# Fitting a minibinder to a BolA family protein

How can a helical binder cover the greasy side chains of a β-sheet while satisfying the charged and polar groups around them? That is the problem posed by this site on a bacterial BolA family transcriptional regulator. The structures and binding effects described here, however believable, are computed rather than measured.

Target sequence: MASKKLKQKIYDSLKSGYFSETTDLVDVSDGFDDLVHVVIVSRKFDGKLARERHNLIWSELTKQLSNEEWGHVSLSIGASPEDVKTL

Starting minibinder, 68 residues: MSEKDEMLEEMEMIARAVEREFDEEVGRIMLRIVDELRENRDSVSEDELYVFLQFFLLFYFVYRIKNQ

A model of the two together, with the target as the first chain:
Amino acid sequence: MASKKLKQKIYDSLKSGYFSETTDLVDVSDGFDDLVHVVIVSRKFDGKLARERHNLIWSELTKQLSNEEWGHVSLSIGASPEDVKTL
Amino acid sequence: MSEKDEMLEEMEMIARAVEREFDEEVGRIMLRIVDELRENRDSVSEDELYVFLQFFLLFYFVYRIKNQ
């Protein structure tokens, strides 16, 4: 399990930074071993390709966190509100 | 451990989390999907497996927000 402090820091960094809209959803959960998964739902992903979404997320992660901290993020997903609605 | 094996283990972990925390029946179905992918790993590319992993994570997220 990843550290609760690390998960909270990742959440706070994303939600207070680029993905700070009140309608933005950020979920940080345990991955395998001590790794972390990140899900972000935001209109900022509307109409964007997967590569563009990846770049938006990782630009923010690398700005806010140390190499050791973001190195725990093994999987990240950017979804639009429409993507989630169709589930 | 190969990249495919790592992704399959992450998918299994997510499926078990769904089974134990949210919906036993759905979690079992997800575990069955992992078993099929594992048996057919030579026929499934890393890119295809990554798509399954992303779907598993997004699906788990939907359960998490429903239970908040």

The binder meets the target through helices 1 and 3. Each round edits the template, meaning the best binder so far.

## Round 1: E9D and E10Y

Binder E9 and E10, in helix 1, both rest on target F32, and E10 hydrogen-bonds to target H37 and S74. The E9D/E10Y form is predicted to perform worse than the template. No reliable bound arrangement emerges, so contacts cannot explain the loss.

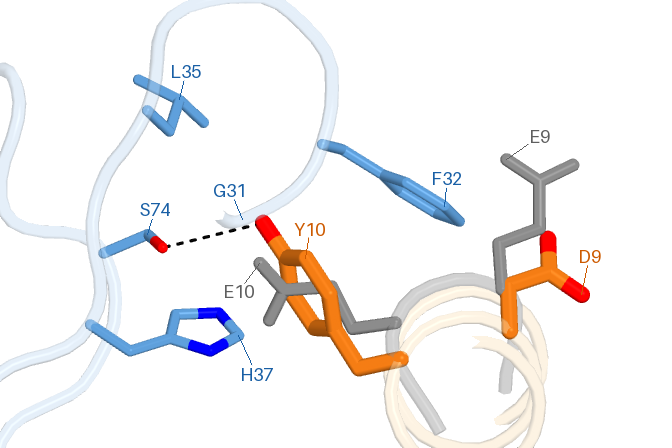
E9D and E10Y near target F32, H37 and S74, with old side chains gray, new ones orange and target residues blue. In every panel, a dashed line is a polar contact in that particular model; the text follows the consensus of the predictions, so the two can differ.

## Round 2: E10Y

E10Y alone replaces the same hydrogen-bonding glutamate with an aromatic ring. The computed binding verdict is unfavorable, again without a trustworthy pose. In the starting design, this tyrosine is enough to do harm.

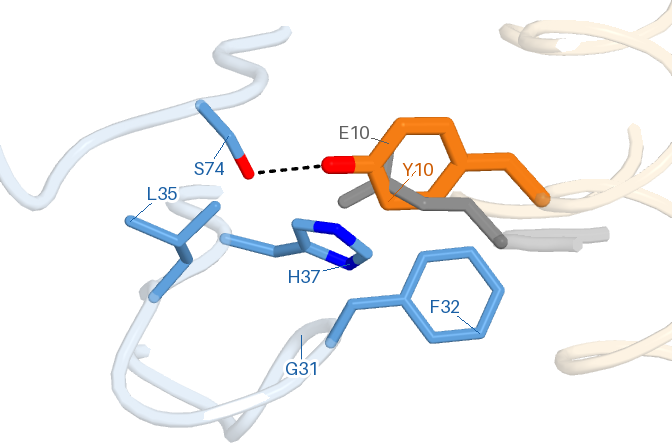
E10Y beside target F32, H37 and S74.

## Round 3: L57G

Binder L57, in helix 3, lies against target H37, V39, L75 and I77. With L57G, the modelled interface is far better than the template's, and the edit is carried forward.

Glycine only grazes target L75 and I77, and the binder repositions. Its M13 and I14 trade earlier contacts for target F32, and its D47 forms a salt bridge with target R51. Glycine usually destabilizes helices, but here the leucine may have obstructed a better fit.

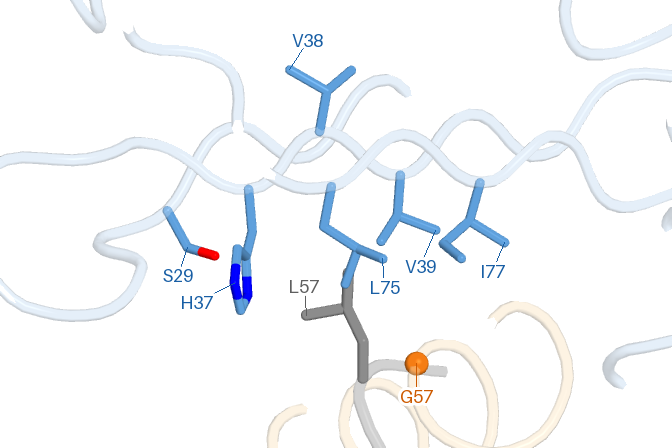
L57G facing target H37, V39, L75 and I77.

## Round 4: L58Y and F61A

In helix 3, binder L58 touches target I77, A79, D83 and L87, while binder F61 covers target L25, D27 and V39. Carrying L58Y and F61A, the predicted complex appears far less stable than with the template.

Tyrosine adds a hydrogen bond to target D83, but alanine reaches only target V39, and the binder shifts, losing its salt bridge to target R51. Removing the ring plausibly hurts, though neither edit is isolated.

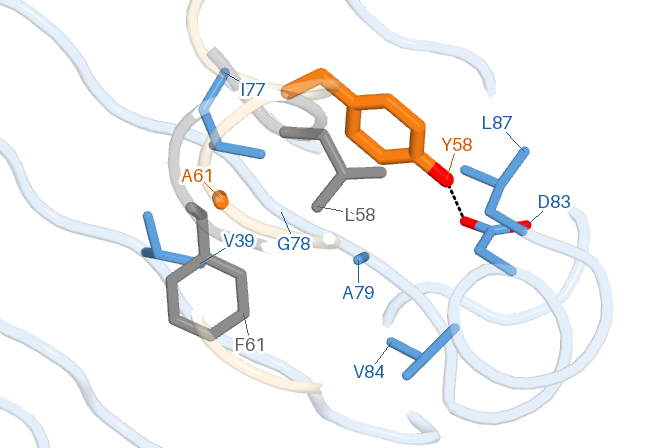
L58Y and F61A among target V39, I77, D83 and L87.

## Round 5: Q54R and K66M

Binder Q54 touches target I77 and hydrogen-bonds to the backbone of target S76, while binder K66 brushes target L87. The Q54R/K66M form is expected to perform on a par with the template, which stays.

Arginine keeps the packing without the hydrogen bond, and methionine finds no lasting partner. The binder shifts, and new helix 1 contacts with target F32 and L35 may offset the losses.

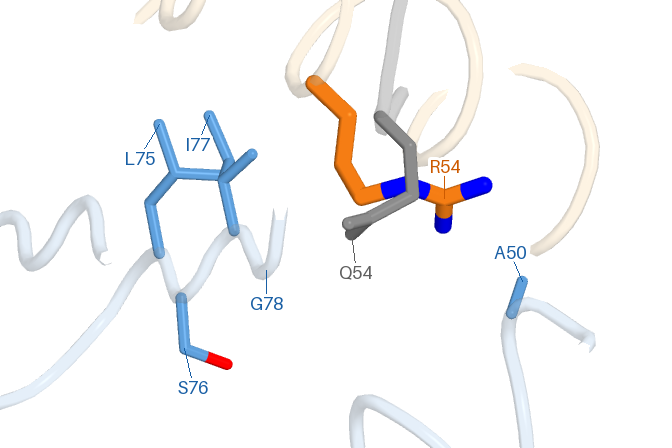
Q54R near target L75, S76 and I77.

## Round 6: L53M

Binder L53, in helix 3, leans on target L75. For L53M, the predicted binding verdict is neutral, and leucine remains. Methionine makes the same contact, suggesting that either hydrophobic chain serves.

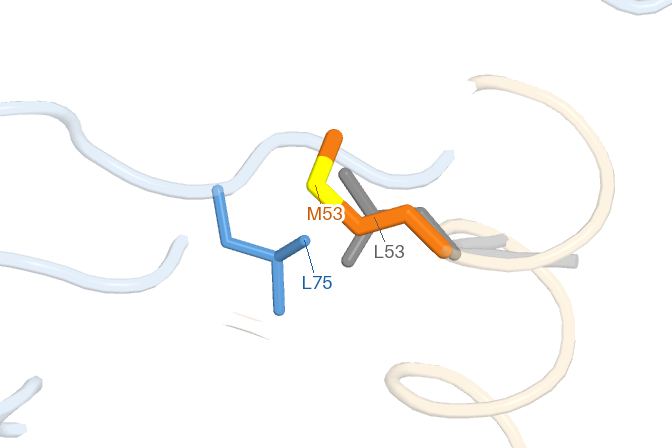
L53M next to target L75.

## Round 7: L53A and F61V

These edits shrink binder L53, on target L75, and binder F61, on target L25, D27 and V39. The computed interface is far worse than the template's.

Alanine loses steady contact, and valine lands on target V39, I77 and A79 as the binder moves. As in round 4, a smaller residue 61 accompanies a large loss, though L53A may share the blame.

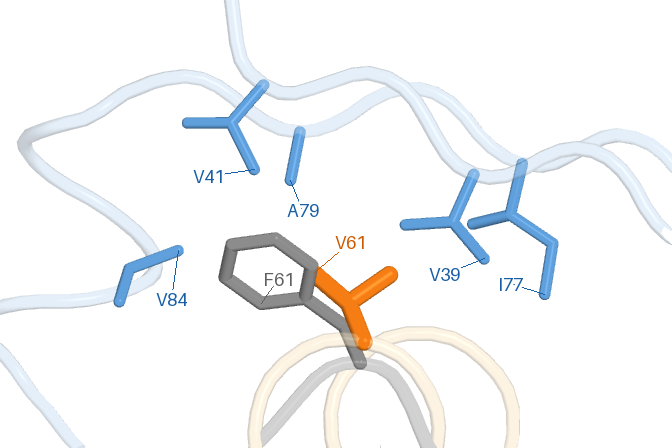
F61V near target V39, I77 and A79, with the old binder overlaid on the new pose.

## Round 8: M13K and F61W

Binder M13 rests on target F32, and binder F61 on target L25, D27 and V39. Carrying M13K and F61W, the modelled complex appears more stable, and both edits join the template.

Lysine keeps the contact with target F32 and adds a salt bridge to target D33. Tryptophan retains the phenylalanine's partners, reaches target V41 and V84, and hydrogen-bonds to target D27. Binder R64 exchanges its salt bridge with that aspartate for a hydrogen bond to the backbone of target D30. A broad ring bearing an NH donor seems suited to this acid-edged hydrophobic patch, although either edit could drive the gain.

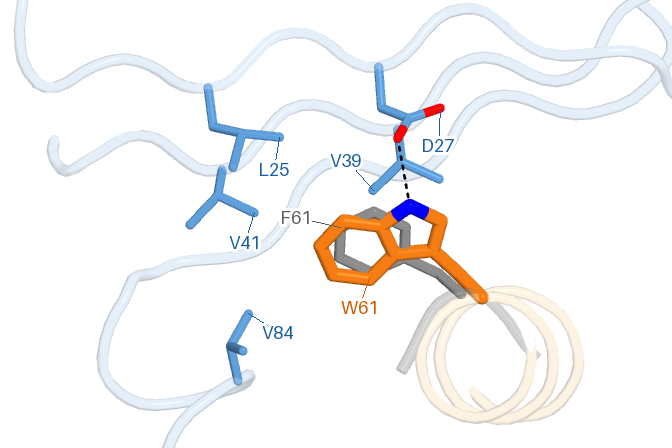
F61W among target L25, D27, V39, V41 and V84.

## Round 9: I14E and L53I

Binder I14 contacts target F32, and binder L53 contacts target L75. The I14E/L53I form is predicted to perform far worse than the template.

Glutamate hydrogen-bonds to target H37, but binder E10 loses its own bond there, and isoleucine merely skims target I77. Both a charge beside an aromatic ring and lost packing on target L75 are plausible costs.

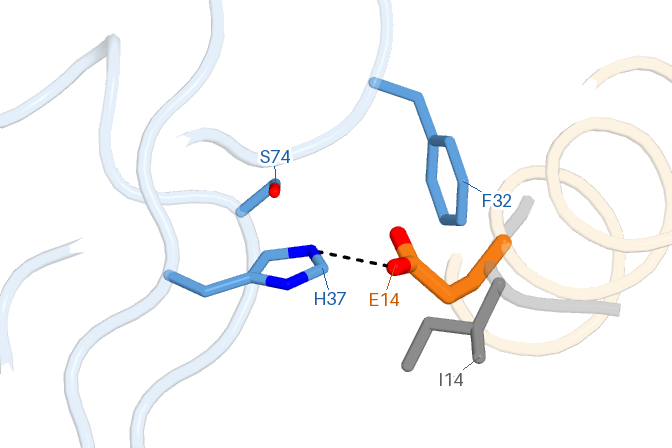
I14E near target F32, H37 and S74, with the old binder overlaid on the new pose.

## Round 10: E10Y and Y50F

In this template, binder E10 touches target F32 and hydrogen-bonds to target H37 and S74. Binder Y50, in helix 3, meets target A50 and H54, hydrogen-bonding to the latter and to the backbone of target S76. For E10Y with Y50F, the predicted binding verdict is favorable, and both are kept.

Binder Y10 preserves the glutamate's hydrogen bonds and adds packing against target S74 and L75. Binder F50 gives up hydrogen bonding but gains contact with target R51, while binder K13 loses its salt bridge. Since E10Y hurts in round 2, its effect probably depends on the intervening edits, or else Y50F outweighs it.

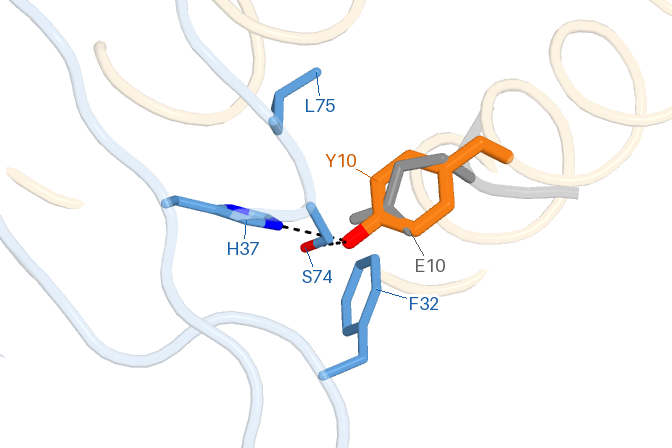
E10Y with target F32, H37, S74 and L75.

## Round 11: A17L

Binder A17, in helix 1, sits against target F32. With A17L, the modelled interface is worse than the template's. Leucine still meets that ring, but binder I14 and Y60 lose it, suggesting that the extra bulk crowds out neighbors.

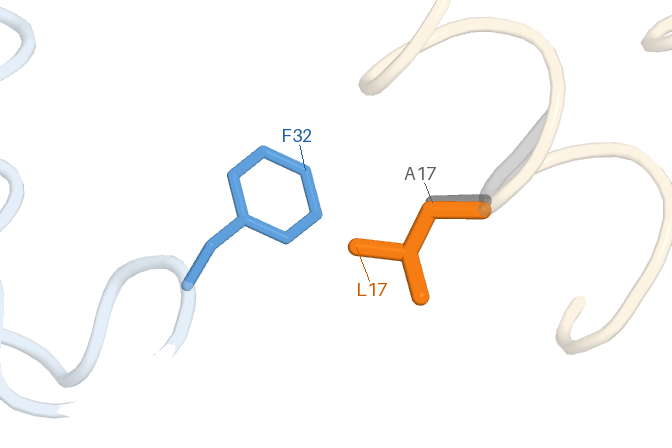
A17L beside target F32.

## Round 12: I14L and E46D

Binder I14 lies on target F32, while binder E46 hardly reaches target R51. Carrying I14L and E46D, the computed complex appears about as stable as with the template, which stands.

Leucine adds target L75, perhaps offset by binder Y60 leaving target F32. The shortened acid remains peripheral.

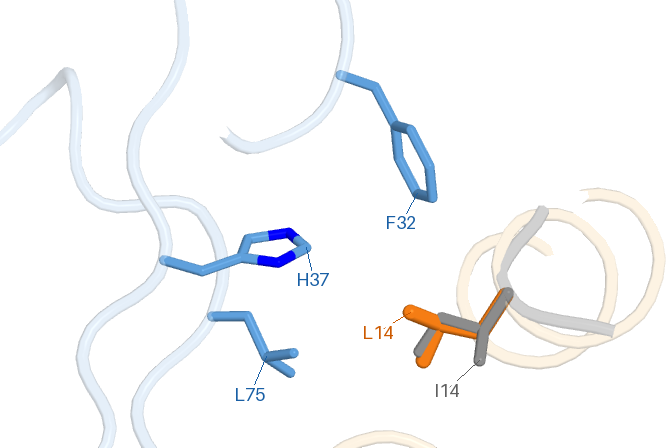
I14L near target F32, H37 and L75.

## Round 13: I14L and F55H

I14L, beside target F32, now comes with F55H, at a helix 3 position lacking a consistent target partner. This form is expected to perform on a par with the template, and neither edit is kept. Histidine makes no lasting contact, and leucine again reaches target L75 without evident benefit.

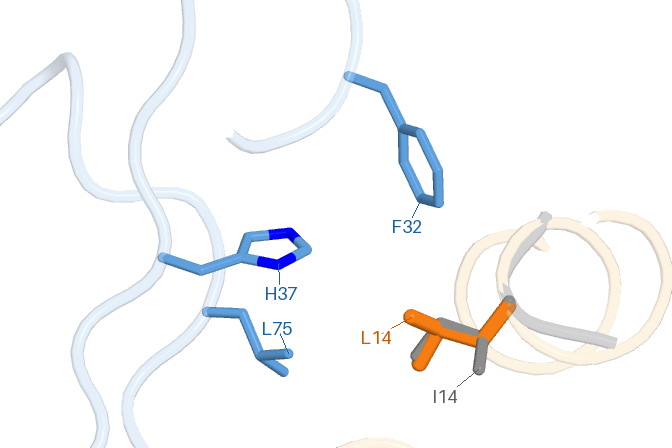
I14L alongside target F32, H37 and L75.

## Round 14: K13D and G57I

Binder K13 rests on target F32, and binder G57 just grazes target L75 and I77. For K13D with G57I, the predicted binding verdict is strongly unfavorable.

No dependable pose is available to inspect. Restored bulk at position 57 would fit the obstruction inferred in round 3, but the new aspartate might also repel target D33.

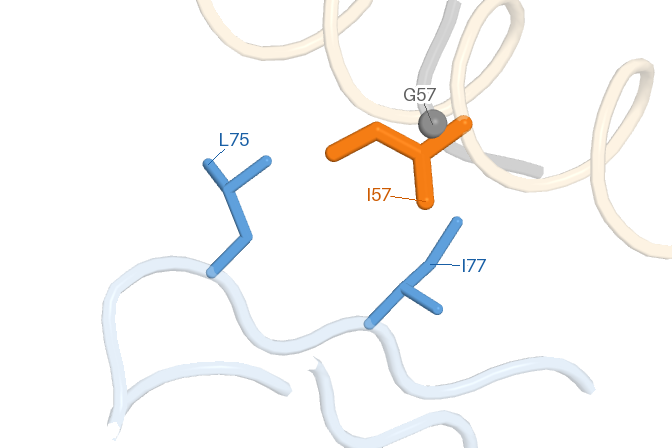
G57I opposite target L75 and I77.

## Round 15: F59I

Binder F59, in helix 3, makes glancing contact with target L87. With F59I, the modelled interface is about equal to the template's, so phenylalanine stays. Isoleucine has no steady partner, suggesting that this position contributes little.

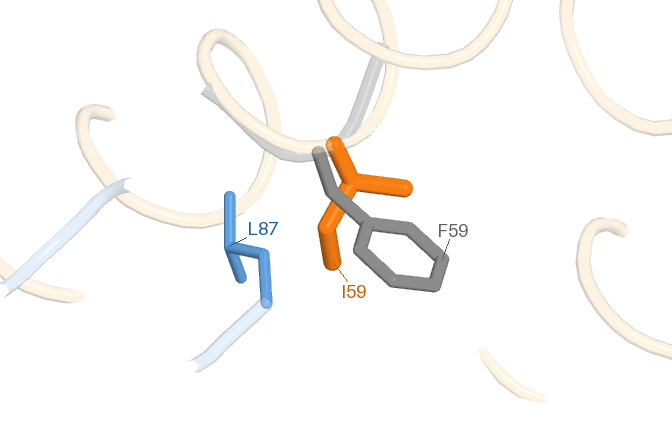
F59I near target L87.

## Round 16: F50D

Binder F50 lies across target A50, R51 and H54. Carrying F50D, the predicted complex appears less stable than with the template. Aspartate scarcely reaches target A50 and forms no salt bridge with target R51, so the ring's packing is probably lost without compensation.

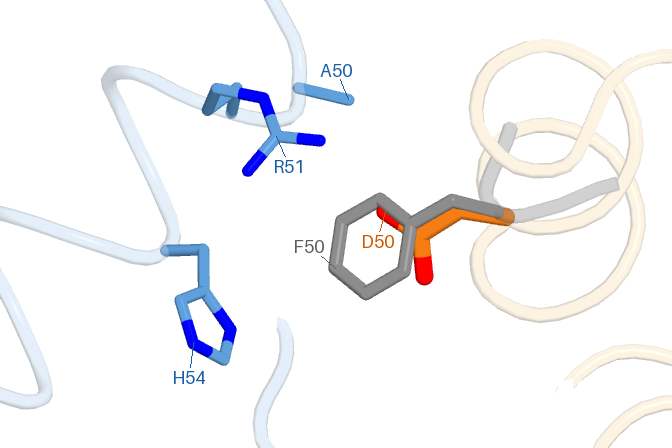
F50D beside target A50, R51 and H54.

## What this target wants

The best design is that of round 10, carrying E10Y, M13K, Y50F, L57G and F61W. It is predicted to bind far better than the start, with a confidently modelled interface.

Final sequence: MSEKDEMLEYMEKIARAVEREFDEEVGRIMLRIVDELRENRDSVSEDELFVFLQFFGLFYWVYRIKNQ

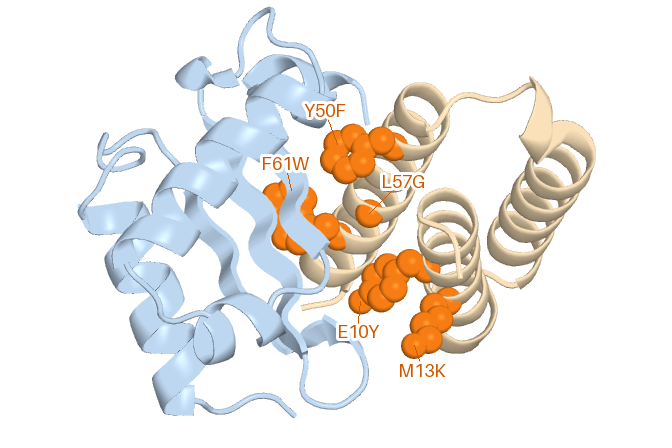
The final complex, with the target pale blue, the binder pale orange and side chains that differ from the start as orange spheres.

On binder helix 3, the predictions favor glycine at 57, the clearest single gain, flanked by aromatic anchors: phenylalanine at 50 against the target's helix and tryptophan at 61 over its sheet. Hydrophobic residues at binder 53, 58 and 62 extend the packing, while binder D47, Q54 and R64 supply polar links. On helix 1, the favored arrangement surrounds target F32 with binder K13, a hydrophobic residue at 14, a small one at 17 and, in this final context, tyrosine at 10.

The predictions argue against bulk at binder 57 or 17 and aspartate at 50. With less certainty, because those edits come in pairs, they also discourage shrinking binder 61 or placing acids at 13 and 14.